# Side-chain replacements in a minibinder against a bacterial L,D-TPase catalytic domain-containing protein

Target, L,D-TPase catalytic domain-containing protein: MISLNISISKQKLNVLDGEKVIKTYPVSTSRFGTGFENGSKKTPTGNFMILEKIGGLEPIFTTFKGRKPAGVWDGKPTDDDLVLSRILWLDDIDNNRNTKDRYIYIHGTNHENLIGTPASHGCIRMNNRDVIELFDLLEIGNKISIIKN

Starting minibinder: QPKVERFFRAYRNPAERERARELLERVRAARASGPGIAADPVLALIVRQRRKRLREAGILEQFDEALREI

Predicted structure:
């Protein structure tokens, strides 16, 4: 059974098969820390699942707006915070919160140079090739643990 | 490699065909590097997940023939 563990302090995403870590990816979570409030720009901690997988038929660097393909990034630097390549949409397992309505994603980014440090506004950023590989490993309903340590 | 070409023809979406091509090249490279796919548990999992989807799509045989050809 495939599951994920995201360490906020280490800025890493582990892929587990049962209890065995089979892959580790660098990530970027919120520069504002962890939290659950709507509009806080913080990354939530706790137990989540893959609610939806978006972009599986799209080329690398596909830009998403409103979870729909909206073009392909040309690779030129921009200060915009682009959602690229793939979207893995998260929701709470525990039903105590409303994480899906905060639109917390794991996704590709145009700021790959910042991966490994907290730089996002709540979502979990990944290198574009990494999120494409991760997307291919996952099924809807796979569990994700996000922890501070 | 006629089996590989038959497998690619089963994909109508160009991006999906390109990902299928990349997967076969990764498998070929892993086999050439000694311990094969077993030494790359991520690749092994990707192949397992792809086989599940291809079975549902009715083209698993074409995939397996392509894997034997490379």
């Amino acid at each position: 059974m495939i599951s994920l563990n995201i360490s906020i302090s280490k800025q890493k995403l582990n892929v587990l098969d049962g209890e065995k870590v089979i892959k580790t990816y660098p990530v970027s979570t919120s520069r504002f820390g962890t939290g659950f409030e709507n509009g806080s720009k913080k990354t939530p901690t706790g137990n989540f699942m893959i609610l939806e997988k978006i972009g599986g038929l799209e080329p690398i660097f596909t830009t998403f707006k409103g979870r729909k393909p909206a073009g392909v990034w040309d690779g030129k630097p921009t200060d915009d915070d682009l959602v690229l390549s793939r979207i893995l949409w998260l929701d709470d397992i525990d039903n105590n919160r409303n994480t899906k309505d905060r639109y917390i994603y794991i996704h590709g980014t145009n700021h790959e140079n910042l991966i490994g440090t907290p730089a996002s506004h709540g979502c979990i950023r990944m290198n574009n090739r990494d999120v494409i590989e991760l997307f291919d490993l996952l099924e809807i309903g796979n569990k994700i643990s996000i922890i501070k340590n | 490699q006629p089996k590989v070409e038959r497998f690619f023809r089963a994909y109508r979406n160009p991006a999906e065909r390109e990902r299928a091509r990349e997967l076969l090249e990764r498998v070929r490279a892993a086999r050439a590097s000694g311990p094969g796919i077993a030494a790359d548990p991520v690749l092994a999992l990707i192949v397992r997940q792809r086989r599940k989807r291809l079975r549902e799509a009715g083209i698993l045989e074409q995939f397996d023939e392509a894997l034997r050809e490379i």

All structures and changes in binding described here were computed, not measured.

## Leu45→Ile

The starting design served as the first template, the best design so far against which a mutant was compared. Its Leu45, in helix 3, packed against target Ile2 and Leu137. Our calculations indicated that Leu45→Ile strongly favored complex formation, and this mutant became the template.

Ile45 kept the same partners. Binder Ile46 gained contact with target Asp136, while binder Gln49 lost its hydrogen bond to the target Leu137 backbone. The β-branched side chain may have fitted this hydrophobic patch better, although the contacts did not explain so large a gain.

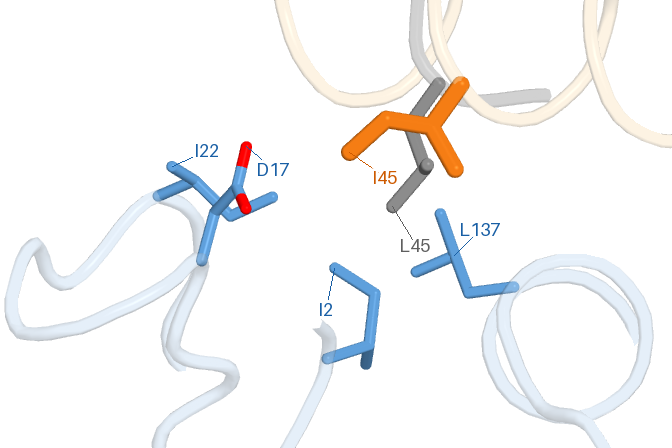
Leu45→Ile near target Ile2, Asp17, Ile22 and Leu137, with the old side chain gray, the new one orange and target residues blue. The close-ups each come from a single predicted structure, whose polar contacts are dashed; the description keeps to bonds found in a majority of the models.

## Ile46→Asp

Binder Ile46, in helix 3, rested on Asp136 and Leu137 of a target helix. When placed in the template, Ile46→Asp shifted predicted binding very unfavorably and was discarded.

No reliable complex was obtained. A carboxylate here would probably lose the hydrophobic contact with Leu137 and be repelled by target Glu133 and Asp136.

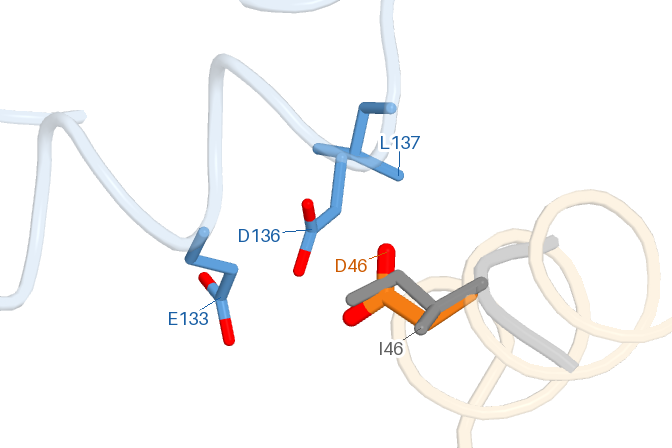
Ile46→Asp, overlaid on the template's pose, with target Glu133, Asp136 and Leu137.

## Ile46→Val and Arg50→Glu

This mutant combined a replacement at binder Ile46, which packed on target Asp136 and Leu137, with one at Arg50, a helical turn away, which only grazed Asp136. In the predictions it fell far short of the template, which was retained.

Val46 kept both partners, Glu50 had no persistent target contact, and binder Ile45 reached target Asp17. Thinner packing by valine or added negative charge near Asp136 could have been responsible; the two were not separated.

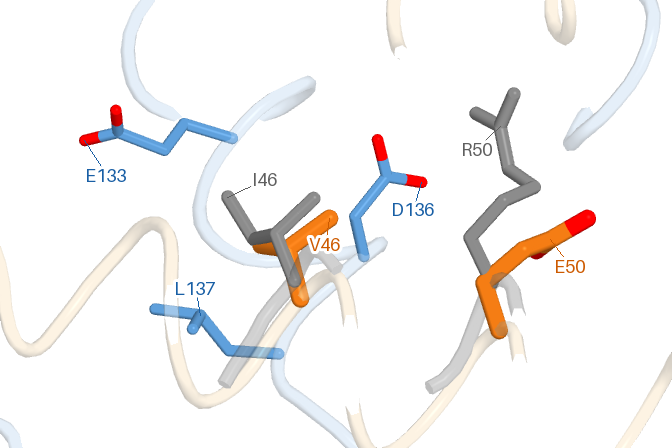
Ile46→Val and Arg50→Glu beside target Glu133, Asp136 and Leu137.

## Gln49→Arg

Binder Gln49, in helix 3, hydrogen-bonded to and lay against Glu139 in a target loop. With Gln49→Arg, predicted binding improved, and the mutant became the template.

Arg49 still lay against Glu139, now forming a salt bridge with it, and hydrogen-bonded to the target Leu137 backbone. Binder Arg19 gained packing and a backbone hydrogen bond at target Leu57. Salt bridges from binder Arg19 to target Asp136 and from binder Lys52 to Glu139 were lost. A long cationic side chain probably suited this site because it could engage the carboxylate and the backbone together.

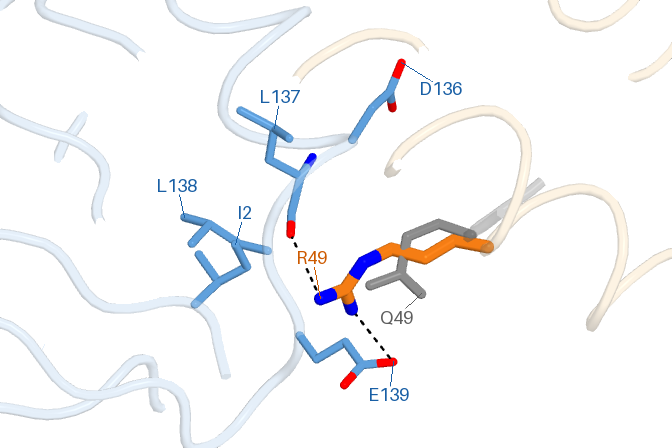
Gln49→Arg with target Ile2, Asp136, Leu137, Leu138 and Glu139.

## Phe7→Leu and Ile46→Leu

Binder Phe7, in helix 1, had no lasting target contact, whereas Ile46 sat on target Asp136 and Leu137. By the model's reckoning, the mutant carrying Phe7→Leu and Ile46→Leu was a stronger binder than the template, and both replacements were carried forward.

Leu7 likewise stayed off the target, while Leu46 added target Glu133 to its partners. Binder Asn13 hydrogen-bonded to the target Leu57 backbone, binder Ala15 packed on target Pro59, and binder Arg19 left Leu57 for the backbone of target Gly56. Broader coverage by Leu46 was a plausible cause, but Leu7 might have adjusted the helical bundle, so neither could be credited alone.

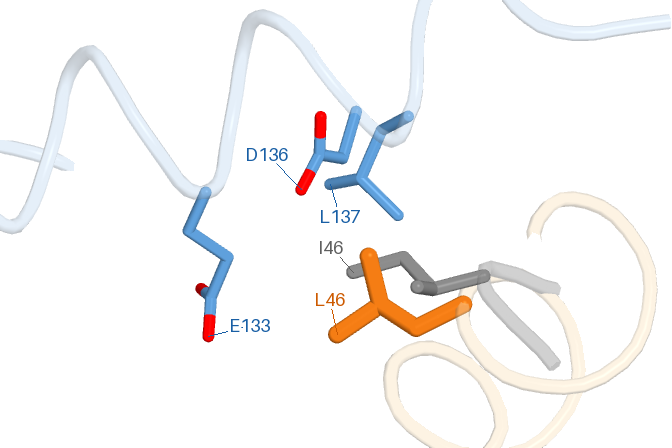
Ile46→Leu against target Glu133, Asp136 and Leu137.

## Arg19→Ile and Val42→Trp

Binder Arg19, in helix 2, hydrogen-bonded to the target Gly56 backbone and lay near the similarly charged target Arg86. Binder Val42, in helix 3, nestled among target Ile22, Lys23, Glu133 and Leu137. Our calculations indicated that Arg19→Ile with Val42→Trp strongly disfavored complex formation, and the pair was dropped.

The binder could not be placed with confidence. An indole may have been too large for the space between the target's strand and helix, and isoleucine could not supply the arginine's hydrogen bond.

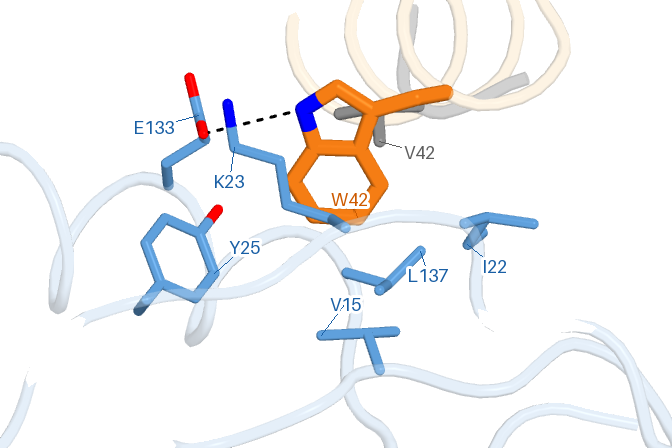
Val42→Trp among target Val15, Ile22, Lys23, Tyr25, Glu133 and Leu137.

## Arg19→Ile

Here binder Arg19, bonded to the target Gly56 backbone and close to target Arg86, was replaced on its own. Introduced into the template, Arg19→Ile shifted predicted binding unfavorably and was not kept.

Ile19 only brushed target Arg86 and Asp136, and binder Ile45 lost contact with target Ile2. The arginine's reach and hydrogen bonding apparently outweighed any repulsion from Arg86. Because this mutant still docked, the previous loss of a defined complex probably involved Trp42.

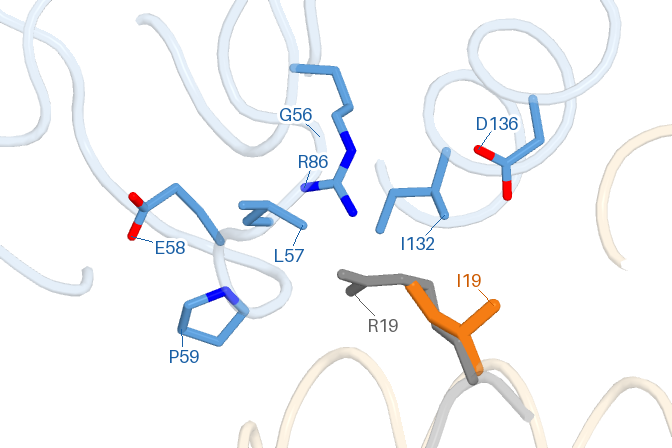
Arg19→Ile with target Gly56, Leu57, Glu58, Pro59, Arg86, Ile132 and Asp136.

## Leu46→Val

Binder Leu46 spanned target Glu133, Asp136 and Leu137. The Leu46→Val mutant was predicted to underperform the template by a wide margin and was set aside.

Val46 reached only Leu137, and binder Ile45 separated from target Ile2. Valine seemed too short to cover this face of the target helix, consistent with the earlier mutant containing Val46.

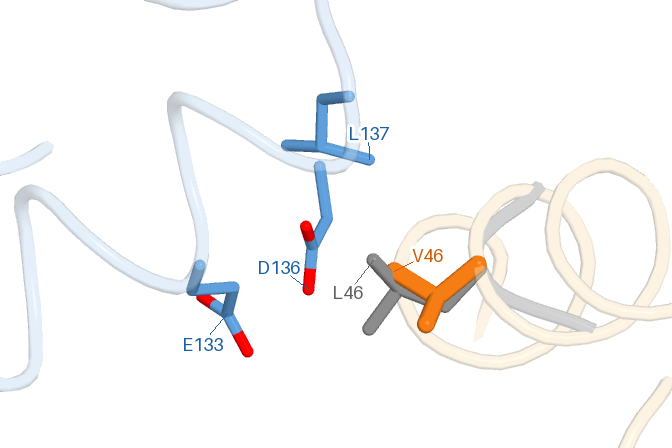
Leu46→Val beside target Glu133, Asp136 and Leu137.

## Glu16→Asp

Binder Glu16, in helix 2, leaned on Leu57 in a target loop. For Glu16→Asp, computed binding improved, and this mutant became the template.

Asp16 also packed on Leu57, and no other contact changed, so the contacts did not explain the gain. The shorter side chain may have sat more comfortably against the loop or stabilized the beginning of helix 2.

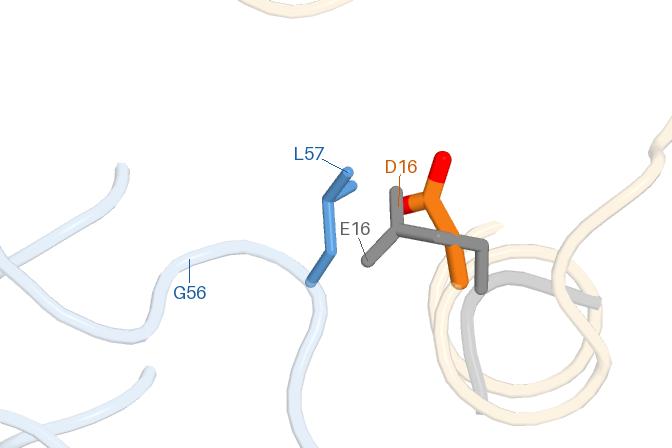
Glu16→Asp next to target Gly56 and Leu57.

## Arg53→Glu

Binder Arg53, in helix 3, made only glancing contact with target Leu57. The model rated the Arg53→Glu mutant a weaker binder than the template, which was retained.

Glu53 had no stable partner on the target. Binder Arg19 gained a salt bridge to target Asp136 and binder Arg49 packed on target Leu137, but binder Ile45 lost target Ile2. The charge reversal may have been unfavorable near this largely acidic surface, or may have shifted helix 3.

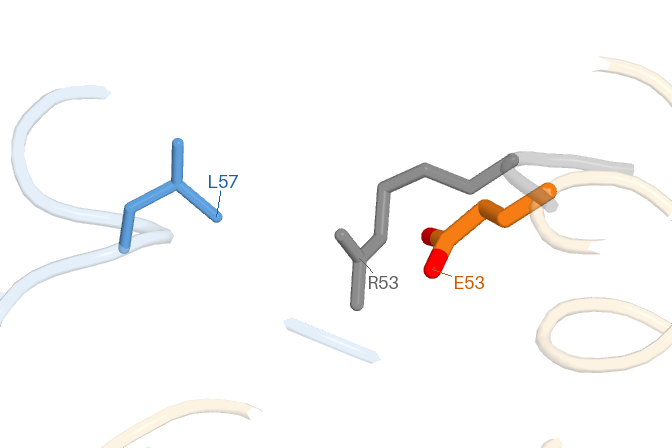
Arg53→Glu near target Leu57.

## Asp16→Glu and Glu22→Lys

In binder helix 2, Asp16 packed on target Leu57 and Glu22 formed a salt bridge with target Arg129. Our calculations indicated that Asp16→Glu with Glu22→Lys strongly disfavored complex formation, and neither was adopted.

Glu16 still touched Leu57, while Lys22 put a positive charge beside Arg129. The return to Glu16 undid the preceding gain, and exchanging a salt bridge for repulsion probably deepened the loss.

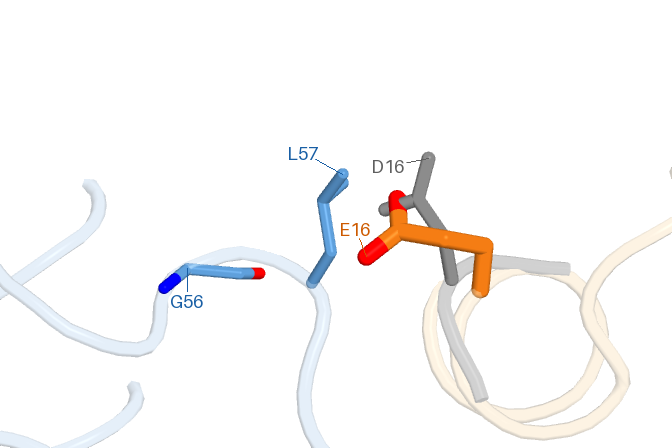
Asp16→Glu next to target Gly56 and Leu57.

## Ala15→Tyr and Val42→Arg

Binder Ala15, in helix 2, sat against target Pro59, and binder Val42 contacted target Ile22, Lys23, Glu133 and Leu137. Placed together in the template, Ala15→Tyr and Val42→Arg shifted predicted binding sharply downward and were rejected.

No well-defined complex emerged. Tyrosine could have crowded Pro59, while arginine would have brought bulk and charge into a partly hydrophobic site next to Lys23. Either might have sufficed.

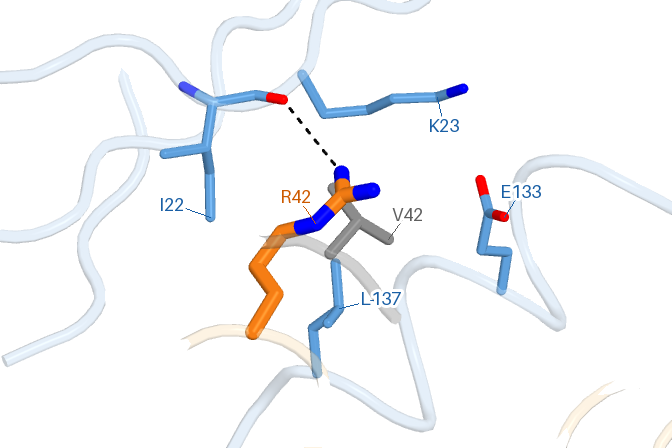
Val42→Arg among target Ile22, Lys23, Glu133 and Leu137.

## Val42→Arg and Leu46→Thr

Binder Val42 and Leu46 shared target Glu133 and Leu137 as partners; Val42 also touched target Ile22 and Lys23, and Leu46 touched target Asp136. The mutant with Val42→Arg and Leu46→Thr stood far below the template in the predictions and was not pursued.

Its position on the target was uncertain. The replacements removed adjacent hydrophobic side chains from Leu137, and threonine was as short as valine and more polar. Their individual effects were unresolved.

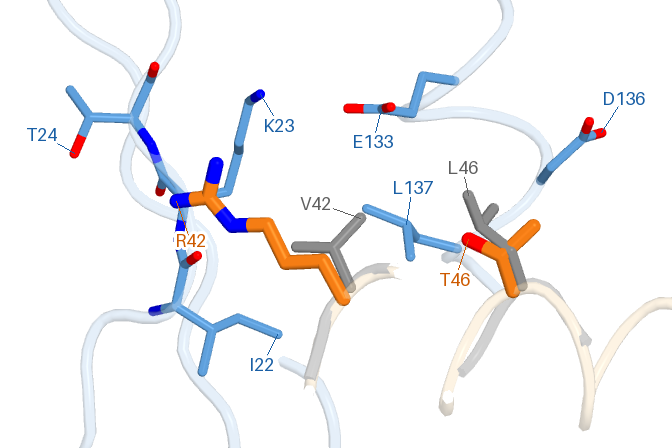
Val42→Arg and Leu46→Thr, overlaid on the template's pose, with target Ile22, Lys23, Thr24, Glu133, Asp136 and Leu137.

## Ala15→Leu

Binder Ala15 presented its methyl group to target Pro59. With Ala15→Leu, predicted binding suffered greatly, and the template was unchanged.

Leu15 still packed on Pro59, but binder Asn13 lost its hydrogen bond to the target Leu57 backbone, and binder Glu22 lost its salt bridge to target Arg129. The larger side chain probably held helix 2 away from the target.

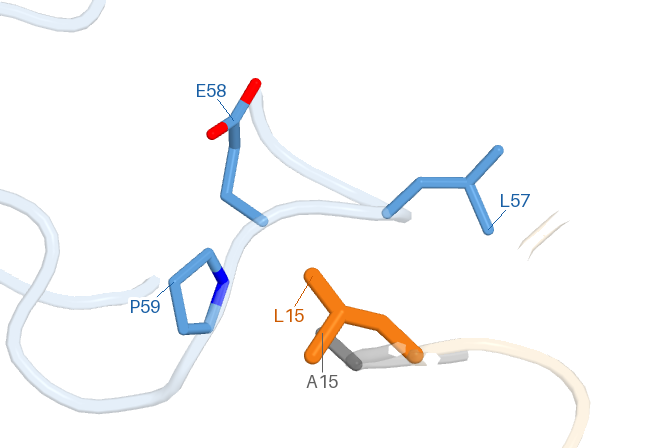
Ala15→Leu against target Leu57, Glu58 and Pro59.

## Arg26→Gln

Binder Arg26, in helix 2, formed a salt bridge with target Glu133. By the model's estimate, the Arg26→Gln mutant bound about as well as the template, so Arg26 was kept.

Gln26 scarcely reached Glu133, while binder Arg19 gained packing on target Ile132 and a salt bridge to target Asp136. The original ion pair either contributed little or was offset by these contacts.

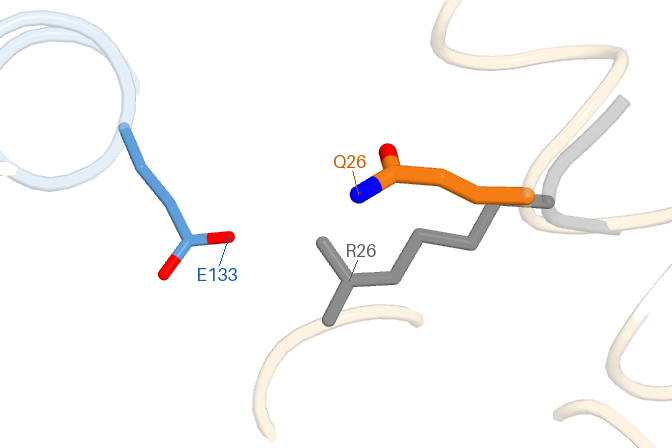
Arg26→Gln near target Glu133.

## Ala15→Trp and Pro41→Phe

Binder Ala15 touched target Pro59, and binder Pro41, in helix 3, packed on Ile22 in a target strand. Our calculations indicated that Ala15→Trp with Pro41→Phe strongly disfavored complex formation, and the pair was discarded.

No dependable binding geometry was found. Crowding by Trp15 would agree with the result for Leu15, although losing the proline might also have disturbed the start of helix 3.

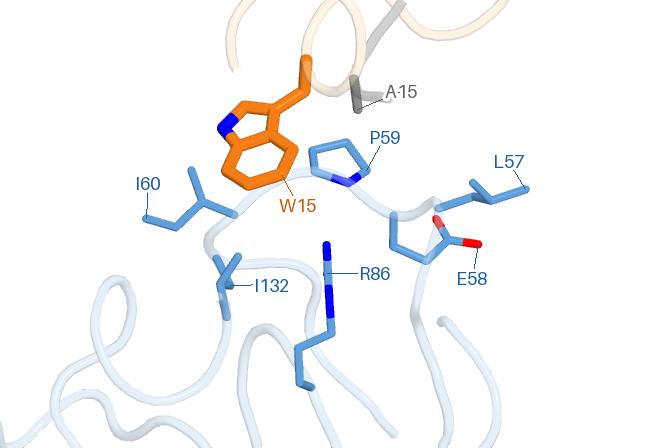
Ala15→Trp with target Leu57, Glu58, Pro59, Ile60, Arg86 and Ile132.

## The resulting design and the target's preferences

The best design carried Phe7→Leu, Glu16→Asp, Leu45→Ile, Ile46→Leu and Gln49→Arg. It was predicted to bind far better than the starting design, with a confidently modelled interface.

Final minibinder: QPKVERLFRAYRNPADRERARELLERVRAARASGPGIAADPVLAILVRRRRKRLREAGILEQFDEALREI

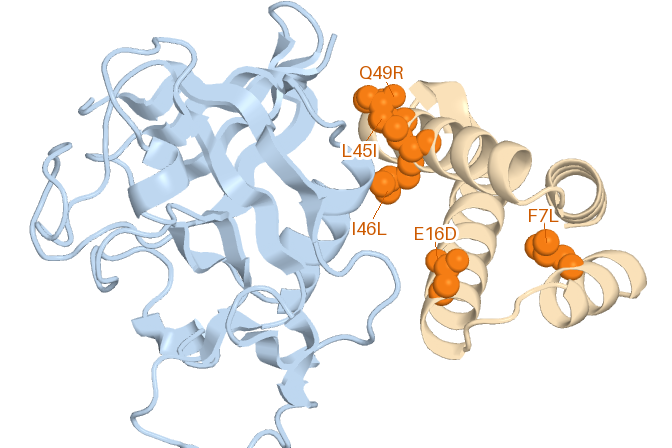
The final complex, with the target pale blue, the binder pale orange and side chains differing from the start shown as orange spheres.

The predictions favored an aliphatic core on binder helix 3, centered on target Leu137: compact Val42 between the target's strand and helix, Ile45 against target Ile2, and Leu46 extending across target Glu133 and Asp136. Binder Pro41 bordered this core at target Ile22. Beside it, they favored arginine at binder position 49 for target Glu139, which also paired with binder Lys52 in the final model.

Along the target loop from Gly56 to Pro59, the predictions favored a small binder residue at position 15, aspartate over glutamate at 16, and a long hydrogen-bond donor such as arginine at 19, with binder Asn13 bonding to the loop's backbone. An acidic residue at binder position 22 appeared to suit target Arg129, whereas position 26 tolerated glutamine in place of arginine.

The predictions argued against bulk at binder position 15, short or acidic side chains at 46, and glutamate at 53. Large or charged residues at 42, phenylalanine at 41, lysine at 22, threonine at 46 and glutamate at 50 also appeared best avoided, although each was examined only alongside another replacement.